This site asks a binder to cover a strip of nonpolar helix surface while accommodating the lysines, polar side chains and exposed backbone along its edges. It belongs to the Na+-translocating membrane potential-generating system MpsC domain-containing protein from Cyanophyceae. The structures and binding changes described here all come from computer prediction, with nothing measured at the bench.

Target sequence: MHSQIEDFSNLEMILAERIQCLFINQLGHQPKDIYCRLLDKKLTIVVENAITKPEKLLISAGYKEIVEKARNSIEKILQPQLKQIIEEVTTSKISNILFATHLDTNYVSVIALFANKYGSSFKQKG

Starting 64-residue minibinder: MTKPERFAKEFLEKLYFVPDEEFEKSAEELKEVLSSYSPEEKEEFLRGLLANGKNAYKHALKQQ

In silico complex, binder last:
């Protein structure tokens, strides 16, 4: 019997910590909460309060377009770093990753698809 | 450094310390300043945000 259900919880916690560090180091901003869920061949990440204070103020002042421009460039920097973090922590290769910043609702969403089930083997139990 | 770029630097330095309860007031102050900017001045402001921001912002500027 595989007794490693807490291993997925541990990986999810490690991912959340690594992503929090990524935001602090690259954006100078600490998100409110980071939720990571590993299930089957995918990883879902939600970062709450992902928008920095200067960005929130620009959006509230009616200058969302300036923030969108900056975020397009920033995502090109963050996505490869996030991909590396995910692959290191899960020891699995990502076949596809979607990264989106939602300025109106203040979160970042990530969906990562693995070529095989994460955890290096095709496990057939829940 | 242009005036909009300098304002962007000062904006970043102050806004990391803005309390949540002062958020709307700060947004209105920012709106007043930016509403007077031409499109070119807004681009200078954005360049200033990128140049004086944290690592990801600086990297984004280098790739332009």
């Amino acid at each position: 019997m595989h007794s490693q259900i807490e291993d997925f919880s541990n990986l999810e916690m490690i991912l959340a910590e690594r992503i929090q560090c990524l935001f602090i180091n690259q954006l100078g901003h600490q998100p409110k909460d980071i939720y990571c869920r590993l299930l089957d061949k995918k990883l879902t990440i939600v970062v709450e309060n992902a928008i920095t204070k200067p960005e929130k103020l620009l959006i509230s002042a009616g200058y969302k377009e300036i923030v969108e421009k900056a975020r397009n460039s920033i995502e090109k920097i963050l996505q490869p770093q996030l991909k590396q973090i995910i692959e290191e922590v899960t020891t699995s290769k990502i076949s596809n990753i979607l990264f989106a910043t939602h300025l109106d609702t203040n979160y970042v969403s990530v969906i990562a698809l693995f070529a095989n089930k994460y955890g290096s083997s095709f496990k057939q139990k829940g | 450094m242009t005036k909009p770029e300098r304002f962007a630097k000062e904006f970043l330095e102050k806004l990391y310390f803005v309390p949540d309860e002062e958020f709307e007031k700060s947004a209105e102050e920012l709106k007043e300043v930016l509403s007077s900017y031409s499109p070119e001045e807004k681009e200078e402001f954005l360049r200033g945000l990128l140049a004086n921001g944290k690592n990801a912002y600086k990297h984004a500027l280098k790739q332009q």

The binder has four helices. Helices 1 and 2 lie against the target stretch from Lys53 to Tyr63, which includes Pro54, Leu57 and Leu58. Helix 3 covers target Ile66, Lys69 and Ala70, and helix 4 reaches target Gln26, Ile74 and Ile77. Each variant is built from and compared with the reference, the best design so far, which is initially the starting design.

The mutation p.Phe11Val changes a helix 1 residue whose ring rests on target Pro54 and Leu58. The variant scores below the reference. No reliable bound arrangement emerges, but valine is probably too short to cover both residues, and its branched beta carbon is less suited to a helix.

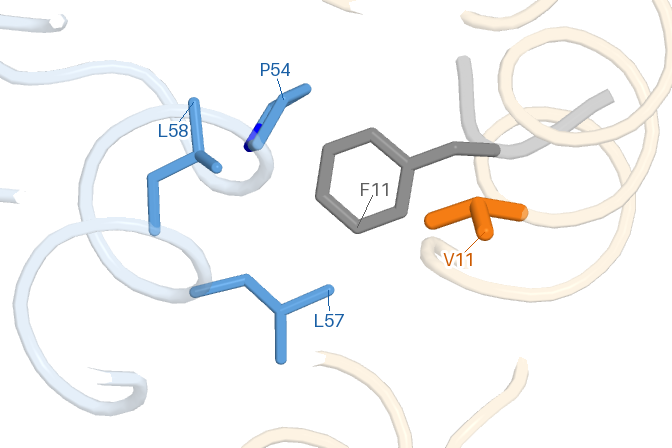
The p.Phe11Val site with target Pro54, Leu57 and Leu58, showing the old side chain in gray, the new one in orange and the target residues in blue. Here and below, any dashes link polar atoms that lie close in one sampled model; only those that persist from model to model count as bonds in the text.

In helix 4, p.His59Arg replaces a histidine that lies against target Ile77. This is predicted to weaken binding, and the binder's placement becomes uncertain. A compact ring may suit the isoleucine better than a long, flexible, charged side chain does.

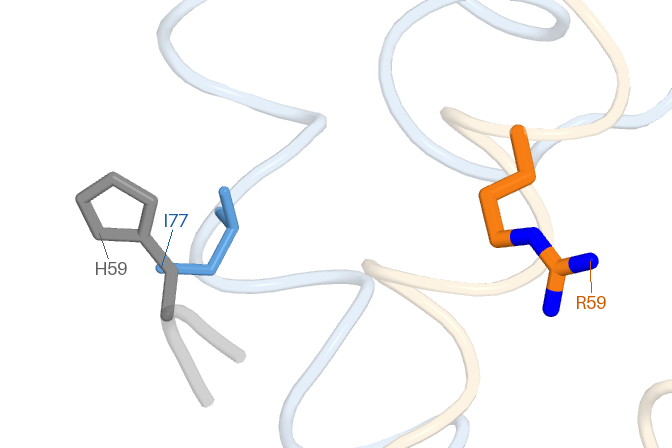
The p.His59Arg variant laid onto the earlier design's pose, beside target Ile77.

With p.Ala27Asp, a carboxylate replaces the helix 2 methyl group that meets target Ser60. The result is a large predicted loss, with no dependable model of the complex. Aspartate plausibly needs more room and more water than this close approach allows.

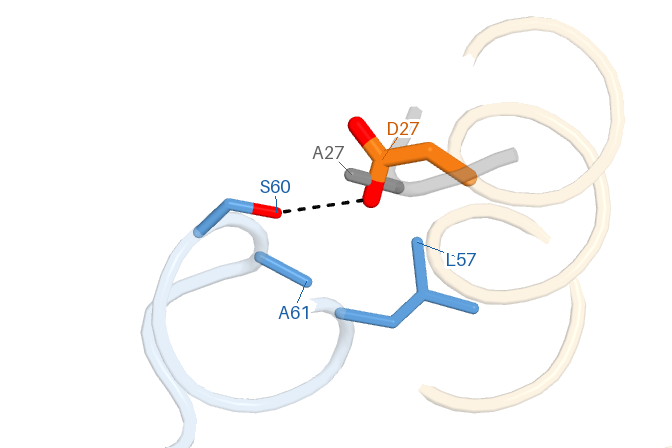
The p.Ala27Asp site with target Leu57, Ser60 and Ala61.

One turn along helix 2, p.Leu30Phe enlarges a side chain that touches target Leu58 and Ala61. It comes out far behind in the prediction. The binding geometry is unresolved, though a rigid ring may be unable to fit where leucine sits.

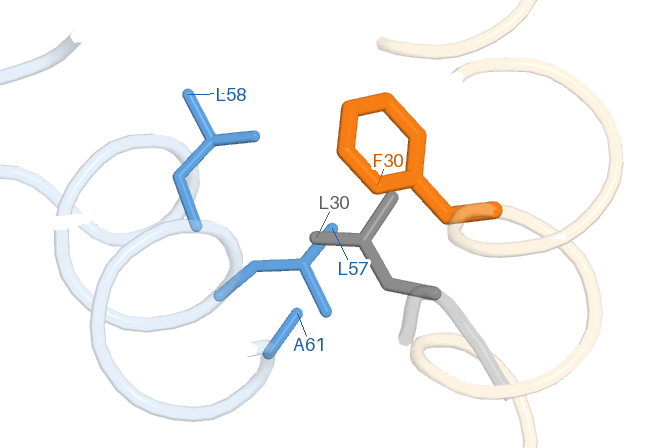
The p.Leu30Phe site with target Leu57, Leu58 and Ala61.

The opposite exchange, p.Phe23Leu, removes a helix 2 ring that spans target Lys56, Leu57 and Ser60. It is predicted to impair binding, and the binder cannot be placed with confidence. Leucine is still hydrophobic, which suggests that the ring's reach or flat face matters here.

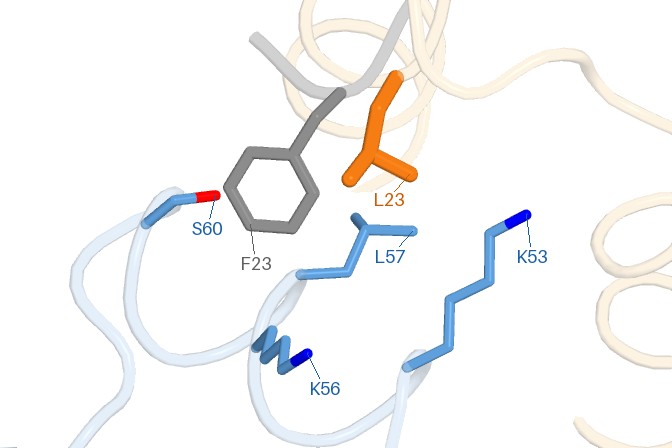
The p.Phe23Leu site with target Lys53, Lys56, Leu57 and Ser60.

In helix 4, p.Tyr57Phe takes the hydroxyl from a tyrosine that contacts target Leu27 and Ile74 and hydrogen-bonds to target Glu55. The variant scores above the reference and takes its place. The phenylalanine has no consistent target contact in this model, so the contacts do not explain the gain. One possibility is that the old hydrogen bond does not repay the cost of removing water from the hydroxyl.

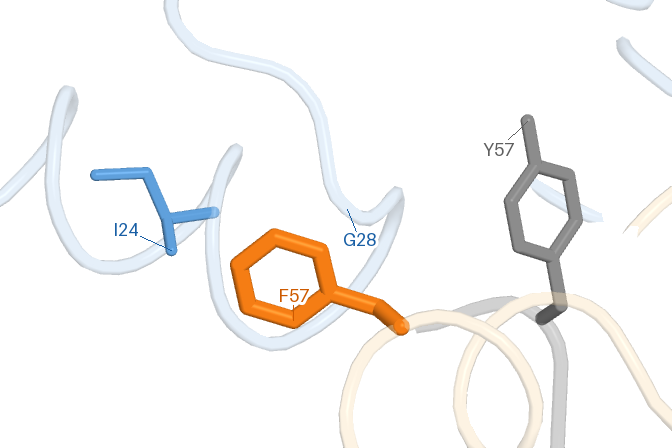
The p.Tyr57Phe site with target Ile24 and Gly28, the old binder laid onto the new pose.

With binder Phe57 carried forward, p.Leu50Ile alters a helix 3 leucine that now sits against target Ala70 and Ile74. This brings a predicted loss and leaves the complex poorly defined. The two side chains are the same size, so the likely cause is moving the branch next to the backbone, which changes both packing shape and helix preference.

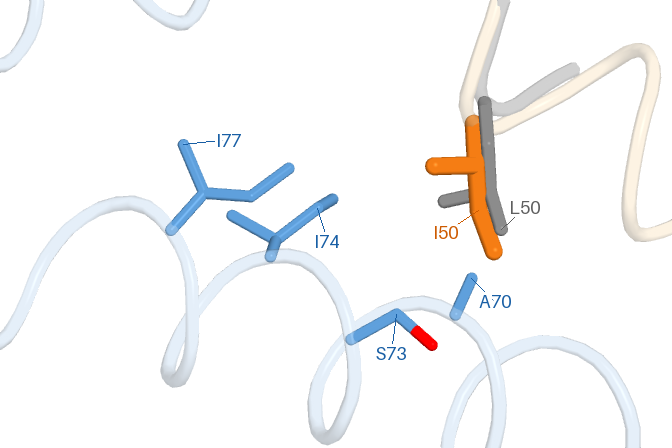
The p.Leu50Ile site with target Ala70, Ser73, Ile74 and Ile77.

The mutation p.Leu30Phe recurs in the Phe57 background, where the leucine touches target Leu57, Leu58 and Ala61. It scores below the reference. The ring finds no lasting partner, and other contacts disappear: binder Phe23 with target Lys56, the backbone hydrogen bond from binder Ser35 to target Tyr63, and the salt bridge from binder Glu43 to target Lys69. Such scattered losses suggest that the added bulk shifts the binder on the target.

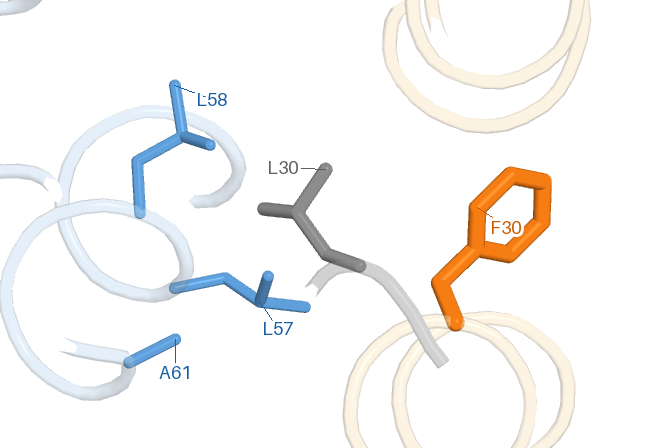
The p.Leu30Phe site in the Phe57 background, with target Leu57, Leu58 and Ala61.

At the adjacent position, p.Lys31Ile replaces a lysine that leans on target Ala61. Binding is predicted to weaken sharply, and no trustworthy pose results. Lysine may suit this edge because its hydrocarbon stem can touch the alanine while its charge stays in water, whereas isoleucine concentrates bulk near the helix.

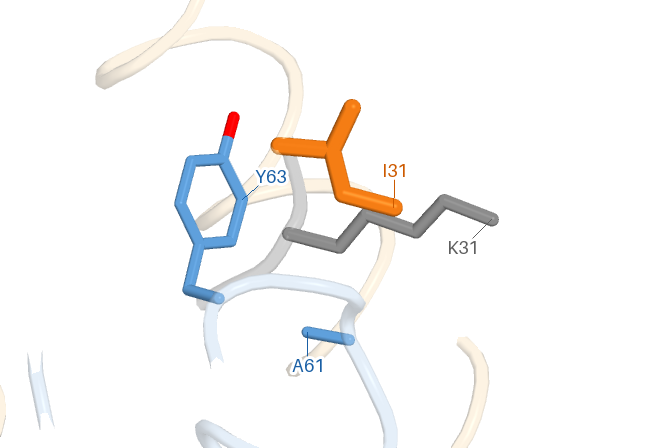
The p.Lys31Ile site with target Ala61 and Tyr63.

Toward the end of helix 2, p.Ser35Asp changes a serine whose backbone hydrogen-bonds to target Tyr63. The mutation is predicted to strengthen binding, and this variant becomes the reference. Aspartate keeps the backbone bond and adds a side-chain hydrogen bond to the same tyrosine. Carboxylates are good acceptors, and this added bond probably helps secure the end of the helix.

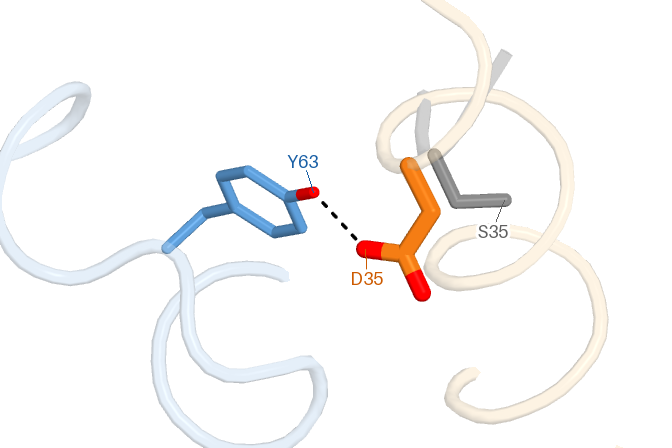
The p.Ser35Asp site with target Tyr63.

On the binder carrying Phe57 and Asp35, p.Leu46Phe replaces a helix 3 leucine that meets target Lys69 and Ala70. The variant comes out behind in the prediction. The ring keeps both contacts and also reaches target Ile66, but binder Phe45 loses its own contact with Ile66. The new ring appears to gain surface at its neighbor's expense.

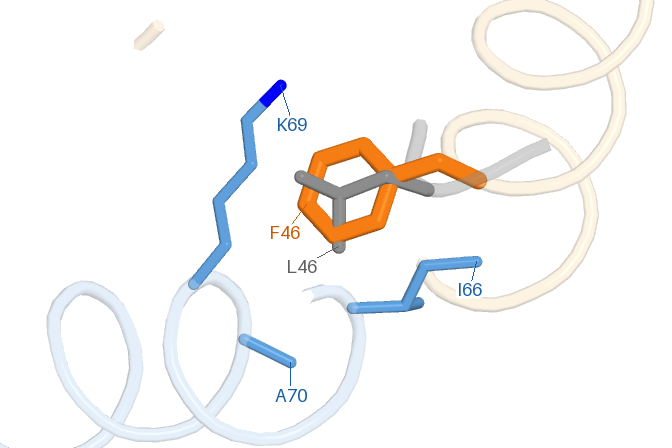
The p.Leu46Phe site with target Ile66, Lys69 and Ala70.

The mutation p.Ala27Trp puts an indole in place of the methyl group facing target Ser60. It scores far below the reference, without a settled binding mode. Since aspartate and tryptophan differ so much chemically and both fare badly, lack of space is the simplest explanation.

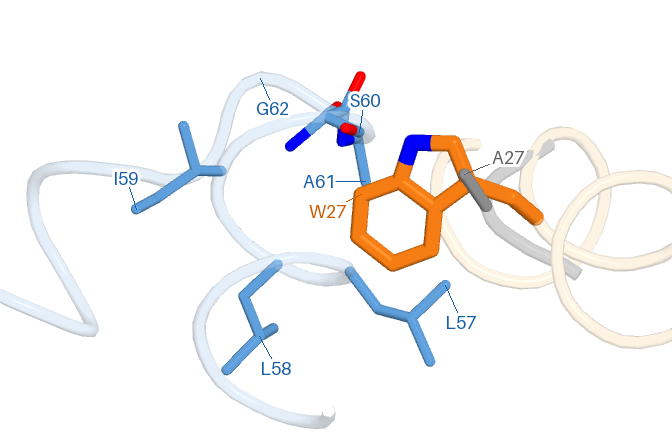
The p.Ala27Trp variant laid onto the earlier design's pose, with target residues Leu57 through Gly62.

In helix 2, p.Leu34Tyr changes a leucine that lies against target Tyr63 and hydrogen-bonds to it through the backbone. A large predicted loss follows. The model is too uncertain to show new contacts, but a longer ring with a polar tip could crowd the target tyrosine and disturb the bonds around it.

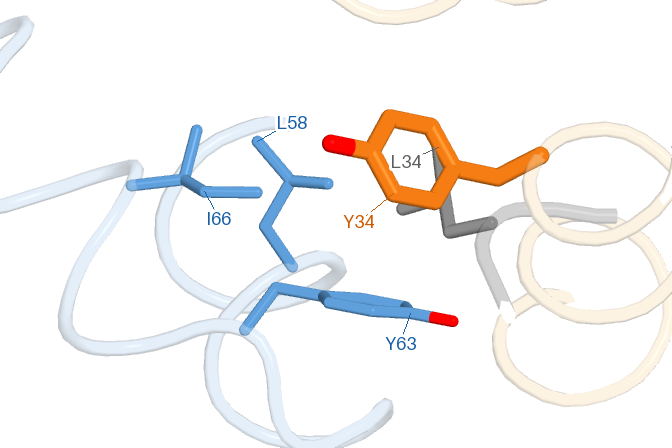
The p.Leu34Tyr site with target Leu58, Tyr63 and Ile66.

With p.Phe45Met, a flexible chain replaces the helix 3 ring that bridges target Leu58 and Ile66. This is predicted to impair binding severely. Methionine makes no persistent target contact, and binder Leu34 loses its backbone bond to target Tyr63. Binder Tyr16 gains a hydrogen bond to the backbone of target Leu27 and a contact with target Thr52, apparently too little to offset the lost packing.

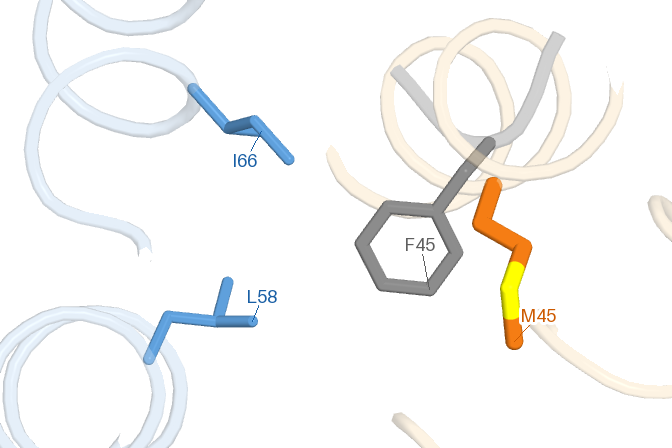
The p.Phe45Met site with target Leu58 and Ile66.

At the same position, p.Phe45Ile substitutes a shorter, branched side chain for the ring on target Leu58 and Ile66. The variant comes out far behind in the prediction. Isoleucine does not hold a target contact, and binder Leu34 again loses its bond to target Tyr63. Binder Leu46 trades target Lys69 for Leu58, binder Val18 reaches target Leu57, and binder Tyr16 bonds to the backbone of target Leu27. Both replacements suggest that hydrophobicity alone cannot stand in for the size and shape of Phe45.

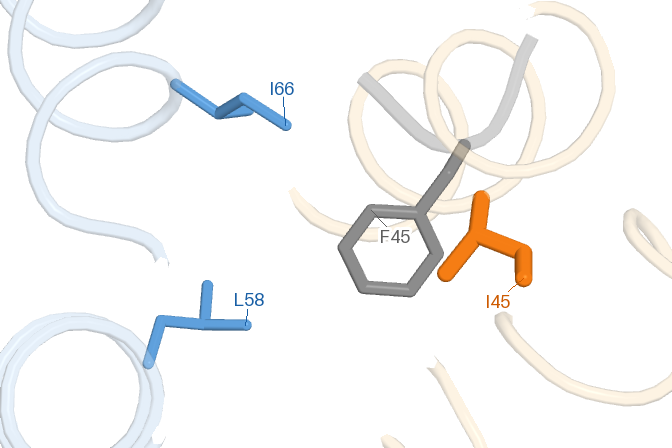
The p.Phe45Ile site with target Leu58 and Ile66.

In the loop after helix 1, p.Val18Trp enlarges a residue whose backbone hydrogen-bonds to target Lys53. Predicted binding is essentially unchanged, so the reference stays. Tryptophan has no stable contact with the target, while binder Ser26 meets target Leu57, binder Ala60 meets target Ile74, and binder Ala56 gains a backbone bond to target Gln26. These additions may balance the lost bond.

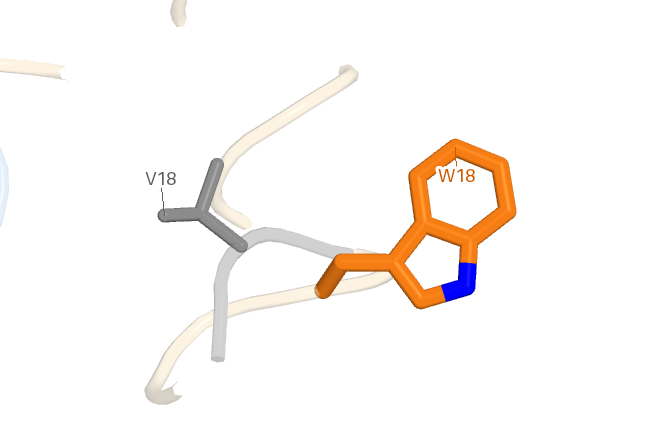
The p.Val18Trp site, with no target residue near enough to be drawn.

In helix 1, p.Leu15Ala shortens a side chain that touches target Pro54 and Leu57. The result is a predicted gain, and the mutation is kept. Alanine retains only the Pro54 contact, but binder Val18 now covers target Leu57, binder Tyr16 hydrogen-bonds to the backbone of target Leu27, and the backbone of binder Ala56 gains a bond to target Gln26. The smaller residue may let its neighbors settle more closely, although each of these contacts also appears in variants that bring no gain.

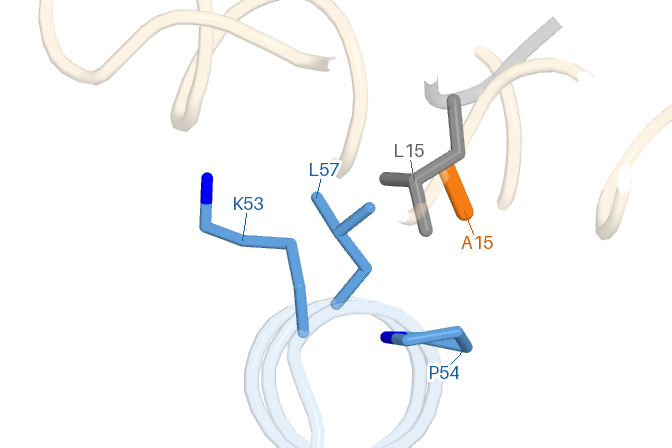
The p.Leu15Ala site with target Lys53, Pro54 and Leu57.

The best design combines p.Leu15Ala, p.Ser35Asp and p.Tyr57Phe. It scores far above the starting design, and its interface is predicted with confidence.

Final sequence: MTKPERFAKEFLEKAYFVPDEEFEKSAEELKEVLDSYSPEEKEEFLRGLLANGKNAFKHALKQQ

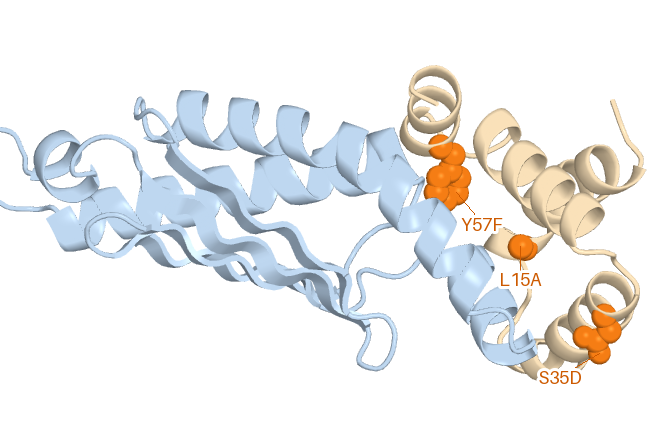
The whole final complex, with the target in pale blue, the binder in pale orange and the side chains that differ from the start as orange spheres.

The predictions favor a binder whose hydrophobic side chains match this target closely in shape. Binder Phe11, Phe23 and Phe45 carry the packing over target Pro54, Leu57, Leu58 and Ile66, and every nonaromatic replacement tried there is a predicted loss, largest at position 45. Leucine is preferred over the alternatives tried at binder positions 30, 34, 46 and 50. Alanine suits binder position 27, facing target Ser60, and position 15, beside target Pro54.

Around that core, the predictions favor an acceptor such as binder Asp35 for target Tyr63, along with binder Lys31 beside target Ala61 and binder His59 against target Ile77. Phenylalanine is preferred to tyrosine at binder position 57, which touches target Ile74 in the final model. That model also shows hydrogen bonds from binder Tyr16, Asn55 and Ala56 to the target backbone from Asn25 to Leu27, though no variant tests those binder residues directly. The changes to avoid are bulk or charge at binder position 27, aromatic rings at 30, 34 and 46, isoleucine at 31 and 50, and loss of the phenylalanine rings that cover the nonpolar strip.